Fitting a nanobody to a DUF306 protein, one mutation at a time

The surface this nanobody covers is a stretch of beta strands and neighbouring loops on a DUF306 domain-containing protein from Mucilaginibacter. It is mixed terrain, with aromatic and aliphatic side chains lying among polar and charged ones.

The target sequence is: MKISFTYLTPALVLTIALLGGCAENKSANPAPLPSGTFSGEFRLLHRTPGFTNIDTIKAAIQLVLQNGTTFKVLGDTTNLHAGSTGHYSLNGGNLTFQDNTHGGAKTQLNGTYSYFYDGGGALQMVFNSADTLTLQYDLKKVN

The starting nanobody, 113 residues long, is: DVQLQASGGGSVQAGGSLRLSCVASQNIFRFLFMGWYRQVPGSQRERVALISYSSTEYAGSVEGRFTISRDNAKNSIYLQMNNLKPEDSAVYYCRAADDSTYWGQGTQVTVSS

Predicted complex (target, then binder):
Amino acid sequence: MKISFTYLTPALVLTIALLGGCAENKSANPAPLPSGTFSGEFRLLHRTPGFTNIDTIKAAIQLVLQNGTTFKVLGDTTNLHAGSTGHYSLNGGNLTFQDNTHGGAKTQLNGTYSYFYDGGGALQMVFNSADTLTLQYDLKKVN
Amino acid sequence: DVQLQASGGGSVQAGGSLRLSCVASQNIFRFLFMGWYRQVPGSQRERVALISYSSTEYAGSVEGRFTISRDNAKNSIYLQMNNLKPEDSAVYYCRAADDSTYWGQGTQVTVSS
Repeated sequence: MKISFTYLTPALVLTIALLGGCAENKSANPAPLPSGTFSGEFRLLHRTPGFTNIDTIKAAIQLVLQNGTTFKVLGDTTNLHAGSTGHYSLNGGNLTFQDNTHGGAKTQLNGTYSYFYDGGGALQMVFNSADTLTLQYDLKKVN
Repeated sequence: DVQLQASGGGSVQAGGSLRLSCVASQNIFRFLFMGWYRQVPGSQRERVALISYSSTEYAGSVEGRFTISRDNAKNSIYLQMNNLKPEDSAVYYCRAADDSTYWGQGTQVTVSS
């Protein structure tokens, strides 16, 4: 599991996380595994460490999560995000995606994501590398 | 349509503690980072602490005394301020950022010697 990044001072981050009484940035949603069709925005966010400017590229997508086993990405899959398909599961409190699609230069939905799921309509998933690259899925359930 | 509400300011004597809270009107998991800034009259707003998905950052002047934390279930961030000094007196603002920047209204912290 890893949403966490070490972009400037990894030792400093670990030290703060070990201080007693300090709340850690943890987002563990209880089971169950998300299921259904979700629609919203995929974002590719880039931040240079030490700066607060964020470069953002976006695509409107749907994420179909079927029966706790398979997934499919639909919507705007022409440029930024691949029309990904594959399998998903919970692994250690995170969502893990095995993307069987060959997307070329497009982003695939692959790997392990931390997530927030309120059980009713909001599904948010994040992959974060060193706080310099973040992939966000900011989705709401479609009825 | 993101709204941020900061609270928890007040007056304390030097050496005391305060805890600031900032509550967002939307799920905060969407933000790349949130943070606390402070401003004294006549100065620019300065960064105090940031929290992202995986890390925290602190201004050198508060490191070891202040702790930022995040509670996604309550759509809130916090700033625990310990061993307060008179130079910590300021209006404190919370910030949230995705591809836009959002600011809360300030909360006054006053530390008397």

Residues are numbered sequentially along each chain, with no antibody numbering scheme. Every structure and outcome here is a computer prediction, and none is a measurement. In each trial a script makes one mutation in the template, meaning the best design so far, and the variant is compared with that template.

The first trial is F29N, in the binder's CDR1, where the phenylalanine lies against target S114, Y115, F116, Q124, M125 and V126. Does predicted binding go up, down or stay flat? Down. The variant has no reliable pose, so there are no new contacts to read. A small polar amide is probably a poor substitute for a ring that covers so much surface.

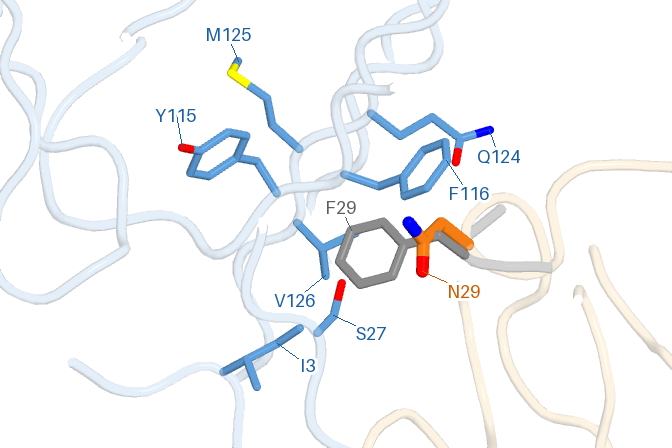
F29N laid onto the template's pose near target Y115, F116, Q124, M125 and V126, with the old side chain gray, the new one orange and target residues blue. Throughout, dashed lines are the polar contacts of just the one model drawn; the text counts only contacts that most of the models share.

I51L changes a CDR2 residue that has no consistent contact with the target. If only gains in predicted binding count, does it qualify? It doesn't; predicted binding falls. Again the model cannot place the binder with confidence. The contacts offer no explanation, though the isoleucine may help support the CDR2 loop from within.

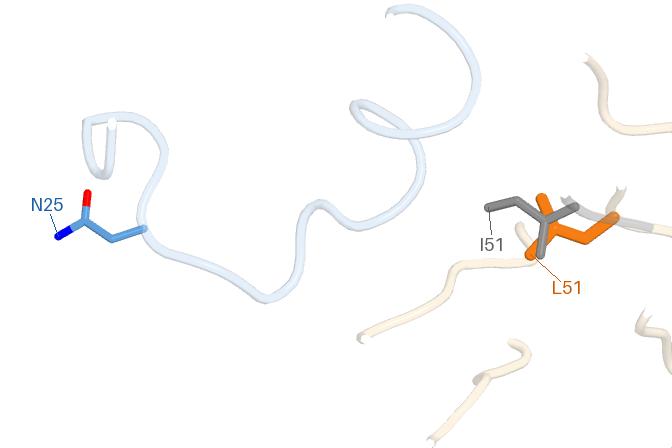
I51L, shown with target N25.

D98N alters a CDR3 aspartate that only grazes target I54. Is it a predicted upgrade? Yes, and it becomes the template. The asparagine rests on target L45 and hydrogen bonds to target Q136. The pose shifts too: binder R30 gains a salt bridge to target D138, binder L32 trades target R47 and I54 for L45 and D131, and binder F29 leaves target M125. An amide can donate hydrogen bonds as well as accept them, and it is easier to bury than a charge, which may explain the gain.

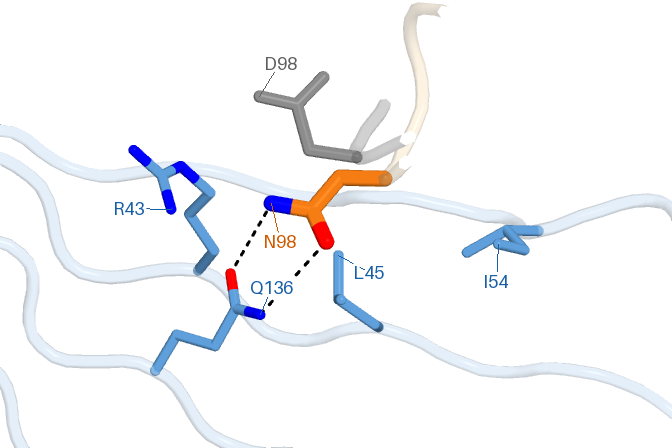
D98N, shown with target R43, L45, I54 and Q136.

Back in CDR1, R30I replaces an arginine that pairs with target D138, sits near the like-charged target R43 and hydrogen bonds through its backbone to target Q136. Which way does predicted binding move? Up, and the mutation is carried forward. The isoleucine keeps the backbone bond and packs against target Q124, Q136 and D138. As the pose adjusts, binder N27 gains a hydrogen bond to target Q124, binder S55 gains one to target D131, and binder L32 returns to target I54. Closer packing and relief from repulsion seem to be worth more than the salt bridge.

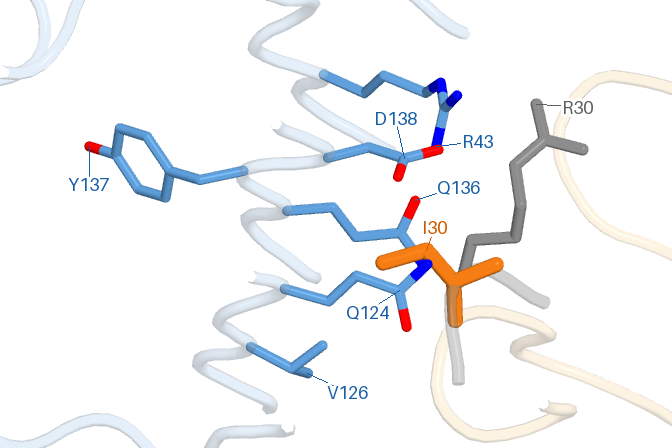
R30I, shown with target R43, Q124, Q136 and D138.

In CDR2, S52N replaces a serine that hydrogen bonds to target D131. Does it make the cut as a predicted improvement? It doesn't; computed binding drops. The pose moves, leaving the asparagine just brushing target Q124, and binder F33 comes off target R47. The likely trouble is that the asparagine gives up the contact with D131 and supplies almost nothing in return.

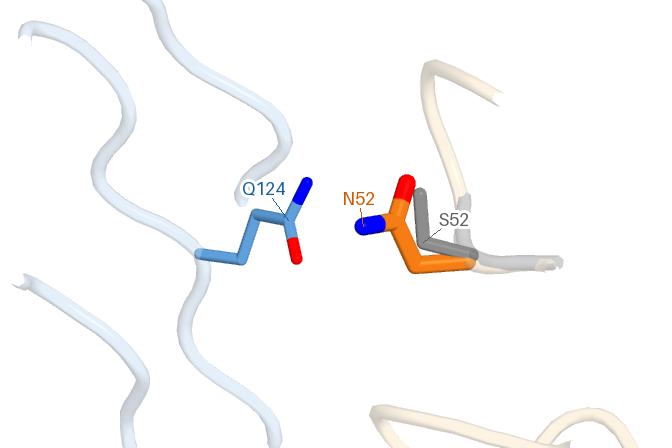
S52N near target Q124, with the old binder laid onto the new pose.

N98V revisits the CDR3 asparagine that now hydrogen bonds to target Q136. Is this an upgrade? No, a predicted downgrade. The valine settles against target R43 in a shifted pose, and binder D99 loses touch with target T56. A valine side chain cannot hydrogen bond, so the missing link to Q136 is a plausible cause.

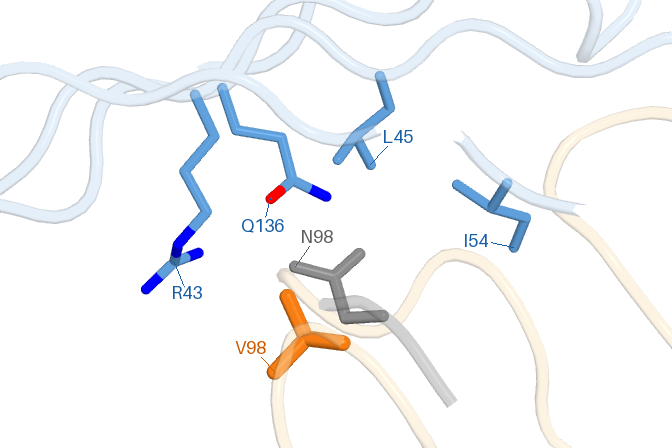
N98V, shown with target R43, L45, I54 and Q136.

N27E puts an acid in CDR1, where the asparagine leans on target F116 and hydrogen bonds to target Q124. Up, down or flat? Predicted binding goes far down. The glutamate still touches F116, but the bond to Q124 is gone. It is longer than asparagine and lacks its hydrogen bond donor, so it probably cannot meet the glutamine in the same way.

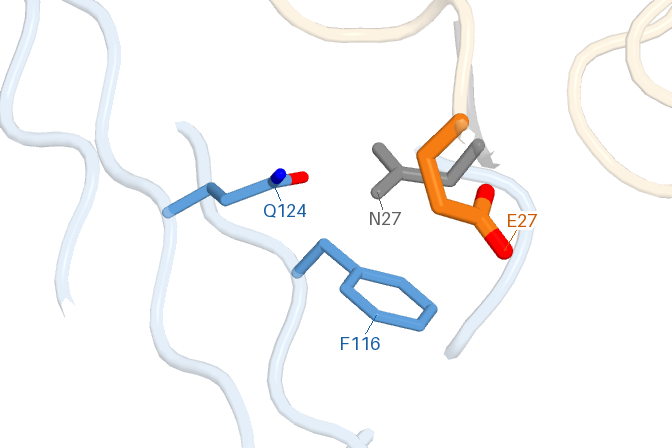
N27E, shown with target F116 and Q124.

F29N comes up again, now in the template carrying D98N + R30I, where the ring contacts target S114, Y115, F116, Q124 and V126. Does it qualify as a gain here? It doesn't; predicted binding falls steeply. No dependable pose emerges. The same mutation has now lost in two backgrounds, which suggests that this ring helps anchor the binder.

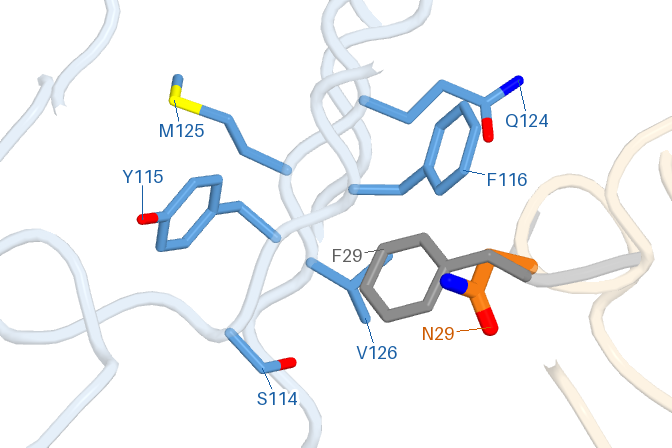
F29N laid onto the template's pose, with target S114, Y115, F116, Q124 and V126.

D99Y replaces a CDR3 aspartate that forms salt bridges with target R43 and K58, touches target T56 and lies near the like-charged target E41. Is tyrosine an upgrade? No, a large predicted downgrade. The model finds no convincing way to seat the variant. A bulky neutral ring presumably cannot stand in for a compact acid between basic side chains.

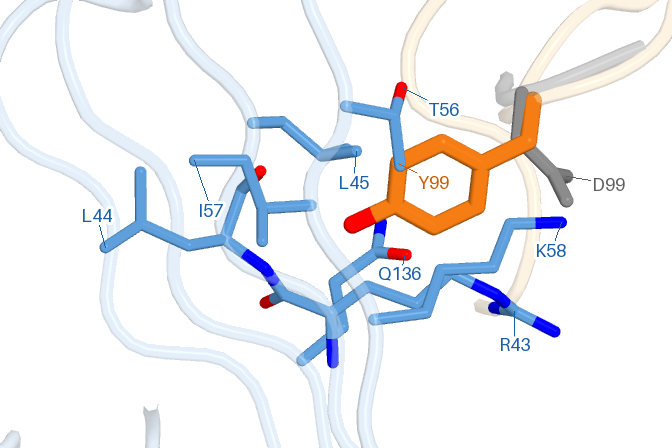
D99Y laid onto the template's pose, with target R43, T56 and K58.

S55G removes the side chain of a CDR2 serine that hydrogen bonds to target D131. Does expected binding rise, fall or hold? It falls. The glycine makes no lasting contact, and over in CDR3, binder D99 loses its salt bridge to target R43. The serine's hydroxyl is a natural partner for an aspartate, and glycine may also leave the loop more flexible.

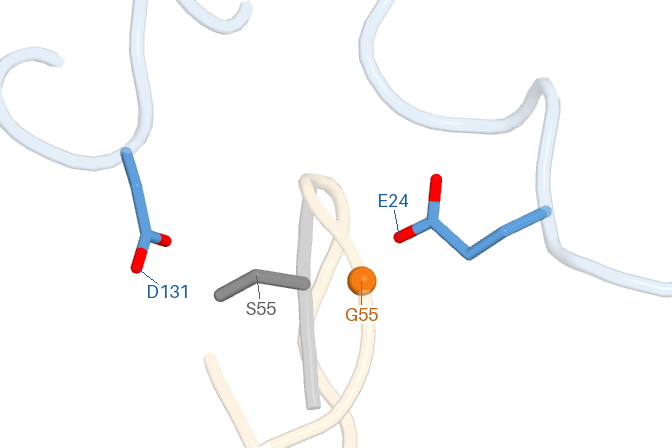
S55G, shown with target E24 and D131.

L32P changes a CDR1 leucine that nestles against target L45 and I54. Does it earn a place by improving predicted binding? It doesn't; the prediction is much worse. The proline reaches only L45, while binder Y53 loses its packing on target T134 and its hydrogen bond to target Q136. Proline has less reach and restricts the backbone, so the damage probably spreads from CDR1 to the adjacent loop.

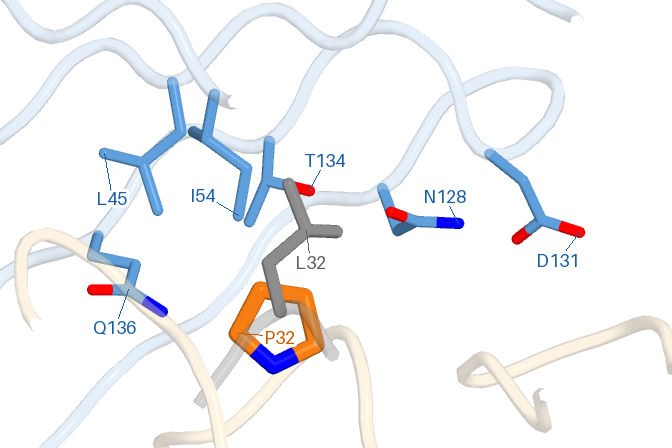
L32P, shown with target L45, I54, T134 and Q136.

N98Y tries a large aromatic in place of the CDR3 asparagine bonded to target Q136. Is it an upgrade? No, the model makes it a downgrade. Like valine, the tyrosine ends up against target R43 with no bond to Q136. The pose shifts, and binder S55 loses its hydrogen bond to target D131. Aspartate, valine and tyrosine all miss the Q136 bond, so this position seems to reward a small neutral amide more than added bulk.

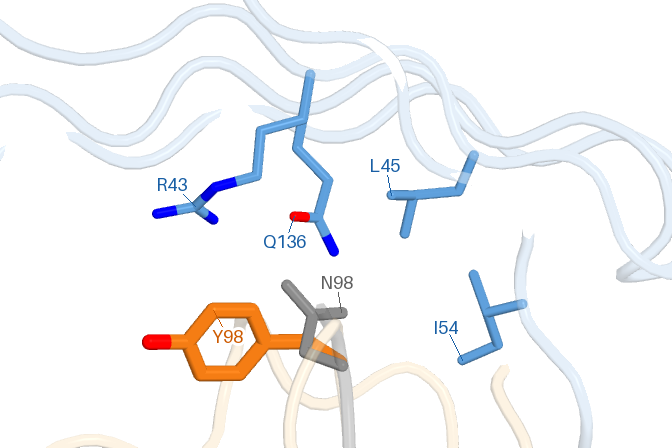
N98Y, shown with target R43, L45, I54 and Q136.

S52Y brings the same aromatic to CDR2, replacing the serine that hydrogen bonds to target D131. Where does predicted binding go? Far up, and this variant is the new template. The tyrosine packs against target R47 and D131, while binder F33 lets go of R47. An aromatic face suits arginine's flat, positively charged end, which is a likely source of the gain. S52N also cost the serine's hydrogen bond and the F33 contact, so the difference appears to be that tyrosine replaces them with substantial packing.

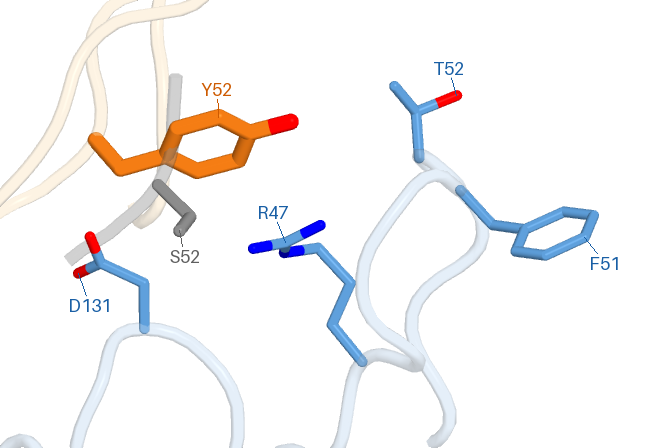
S52Y, shown with target R47, F51, T52 and D131.

D99E lengthens, by one carbon, the CDR3 acid that pairs with target R43 and K58, touches target T56 and sits near target E41. Does it clear the bar for better predicted binding? It doesn't; computed binding drops sharply. In a shifted pose the glutamate keeps R43 and T56 and stays near E41, but the salt bridge to K58 disappears. Taken with D99Y, this suggests that the site needs both the negative charge and aspartate's shorter reach.

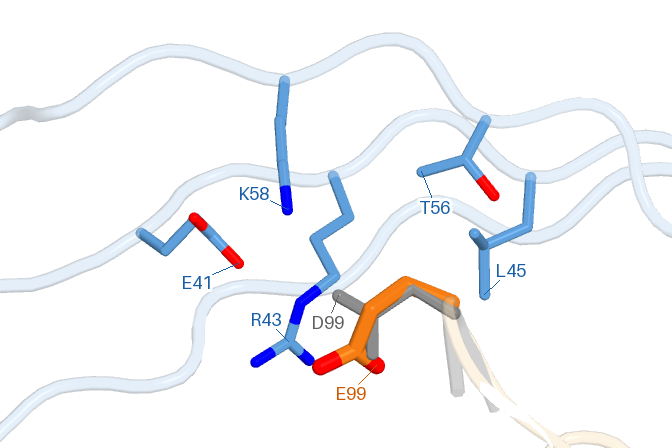
D99E, shown with target E41, R43, T56 and K58.

N27F offers a ring in place of the CDR1 asparagine that touches target F116 and hydrogen bonds to target Q124. Is that an upgrade? No, a big predicted downgrade. The phenylalanine packs on F116 but cannot bond to Q124. The pose shifts, with binder E57 gaining a salt bridge to target R47 and binder S54 losing a hydrogen bond to target D131. Glutamate and phenylalanine both keep F116 and lose Q124, which points to that hydrogen bond as the contact that matters.

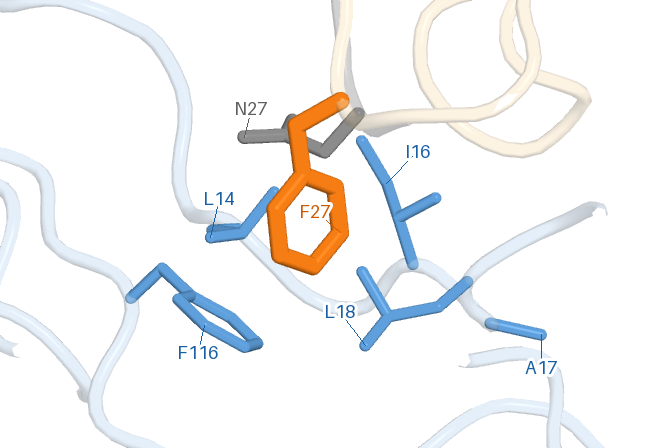
N27F near target L14, I16, A17, L18 and F116, with the old binder laid onto the new pose.

The best design overall is R30I + S52Y + D98N. It has a confidently modelled interface and is predicted to bind far better than the starting nanobody.

Its sequence is: DVQLQASGGGSVQAGGSLRLSCVASQNIFIFLFMGWYRQVPGSQRERVALIYYSSTEYAGSVEGRFTISRDNAKNSIYLQMNNLKPEDSAVYYCRAANDSTYWGQGTQVTVSS

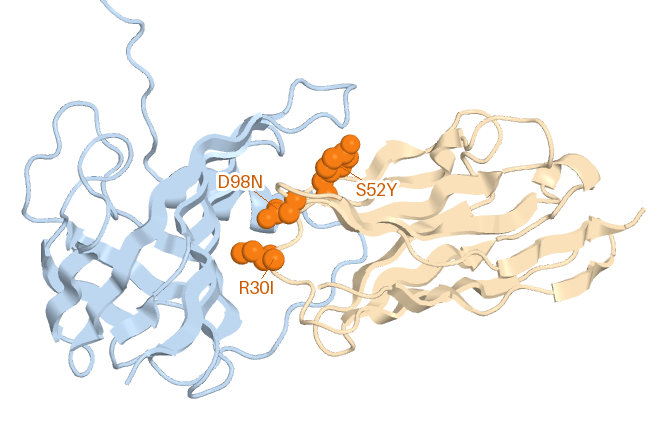
The final complex, with the target pale blue, the binder pale orange and the side chains that differ from the start as orange spheres.

So what does this target want from a binder? In CDR1, the predictions favor a small amide at 27 to bond with target Q124, phenylalanine at 29 to cover the patch around target Y115, F116 and V126, isoleucine at 30 to pack by target Q136 and D138, and leucine at 32 against target I54 and T134. In CDR2, they favor tyrosine at 52 against target R47 and serine at 55 to bond with target D131. Binder Y53 and S54 also engage D131, and binder framework residues R70 and D71 meet the target loop from E24 to K26, though none of these was varied. In CDR3, the favored residues are asparagine at 98 for target Q136 and aspartate at 99 for target R43 and K58.

The predictions argue against shrinking binder F29 to a polar residue, putting proline at 32 or glycine at 55, and trading the hydrogen bonds at 27 and 98 for bulk or charge. They also disfavor asparagine at 52, where it finds little to touch. Even conservative swaps need care, since I51L and D99E both lower predicted binding.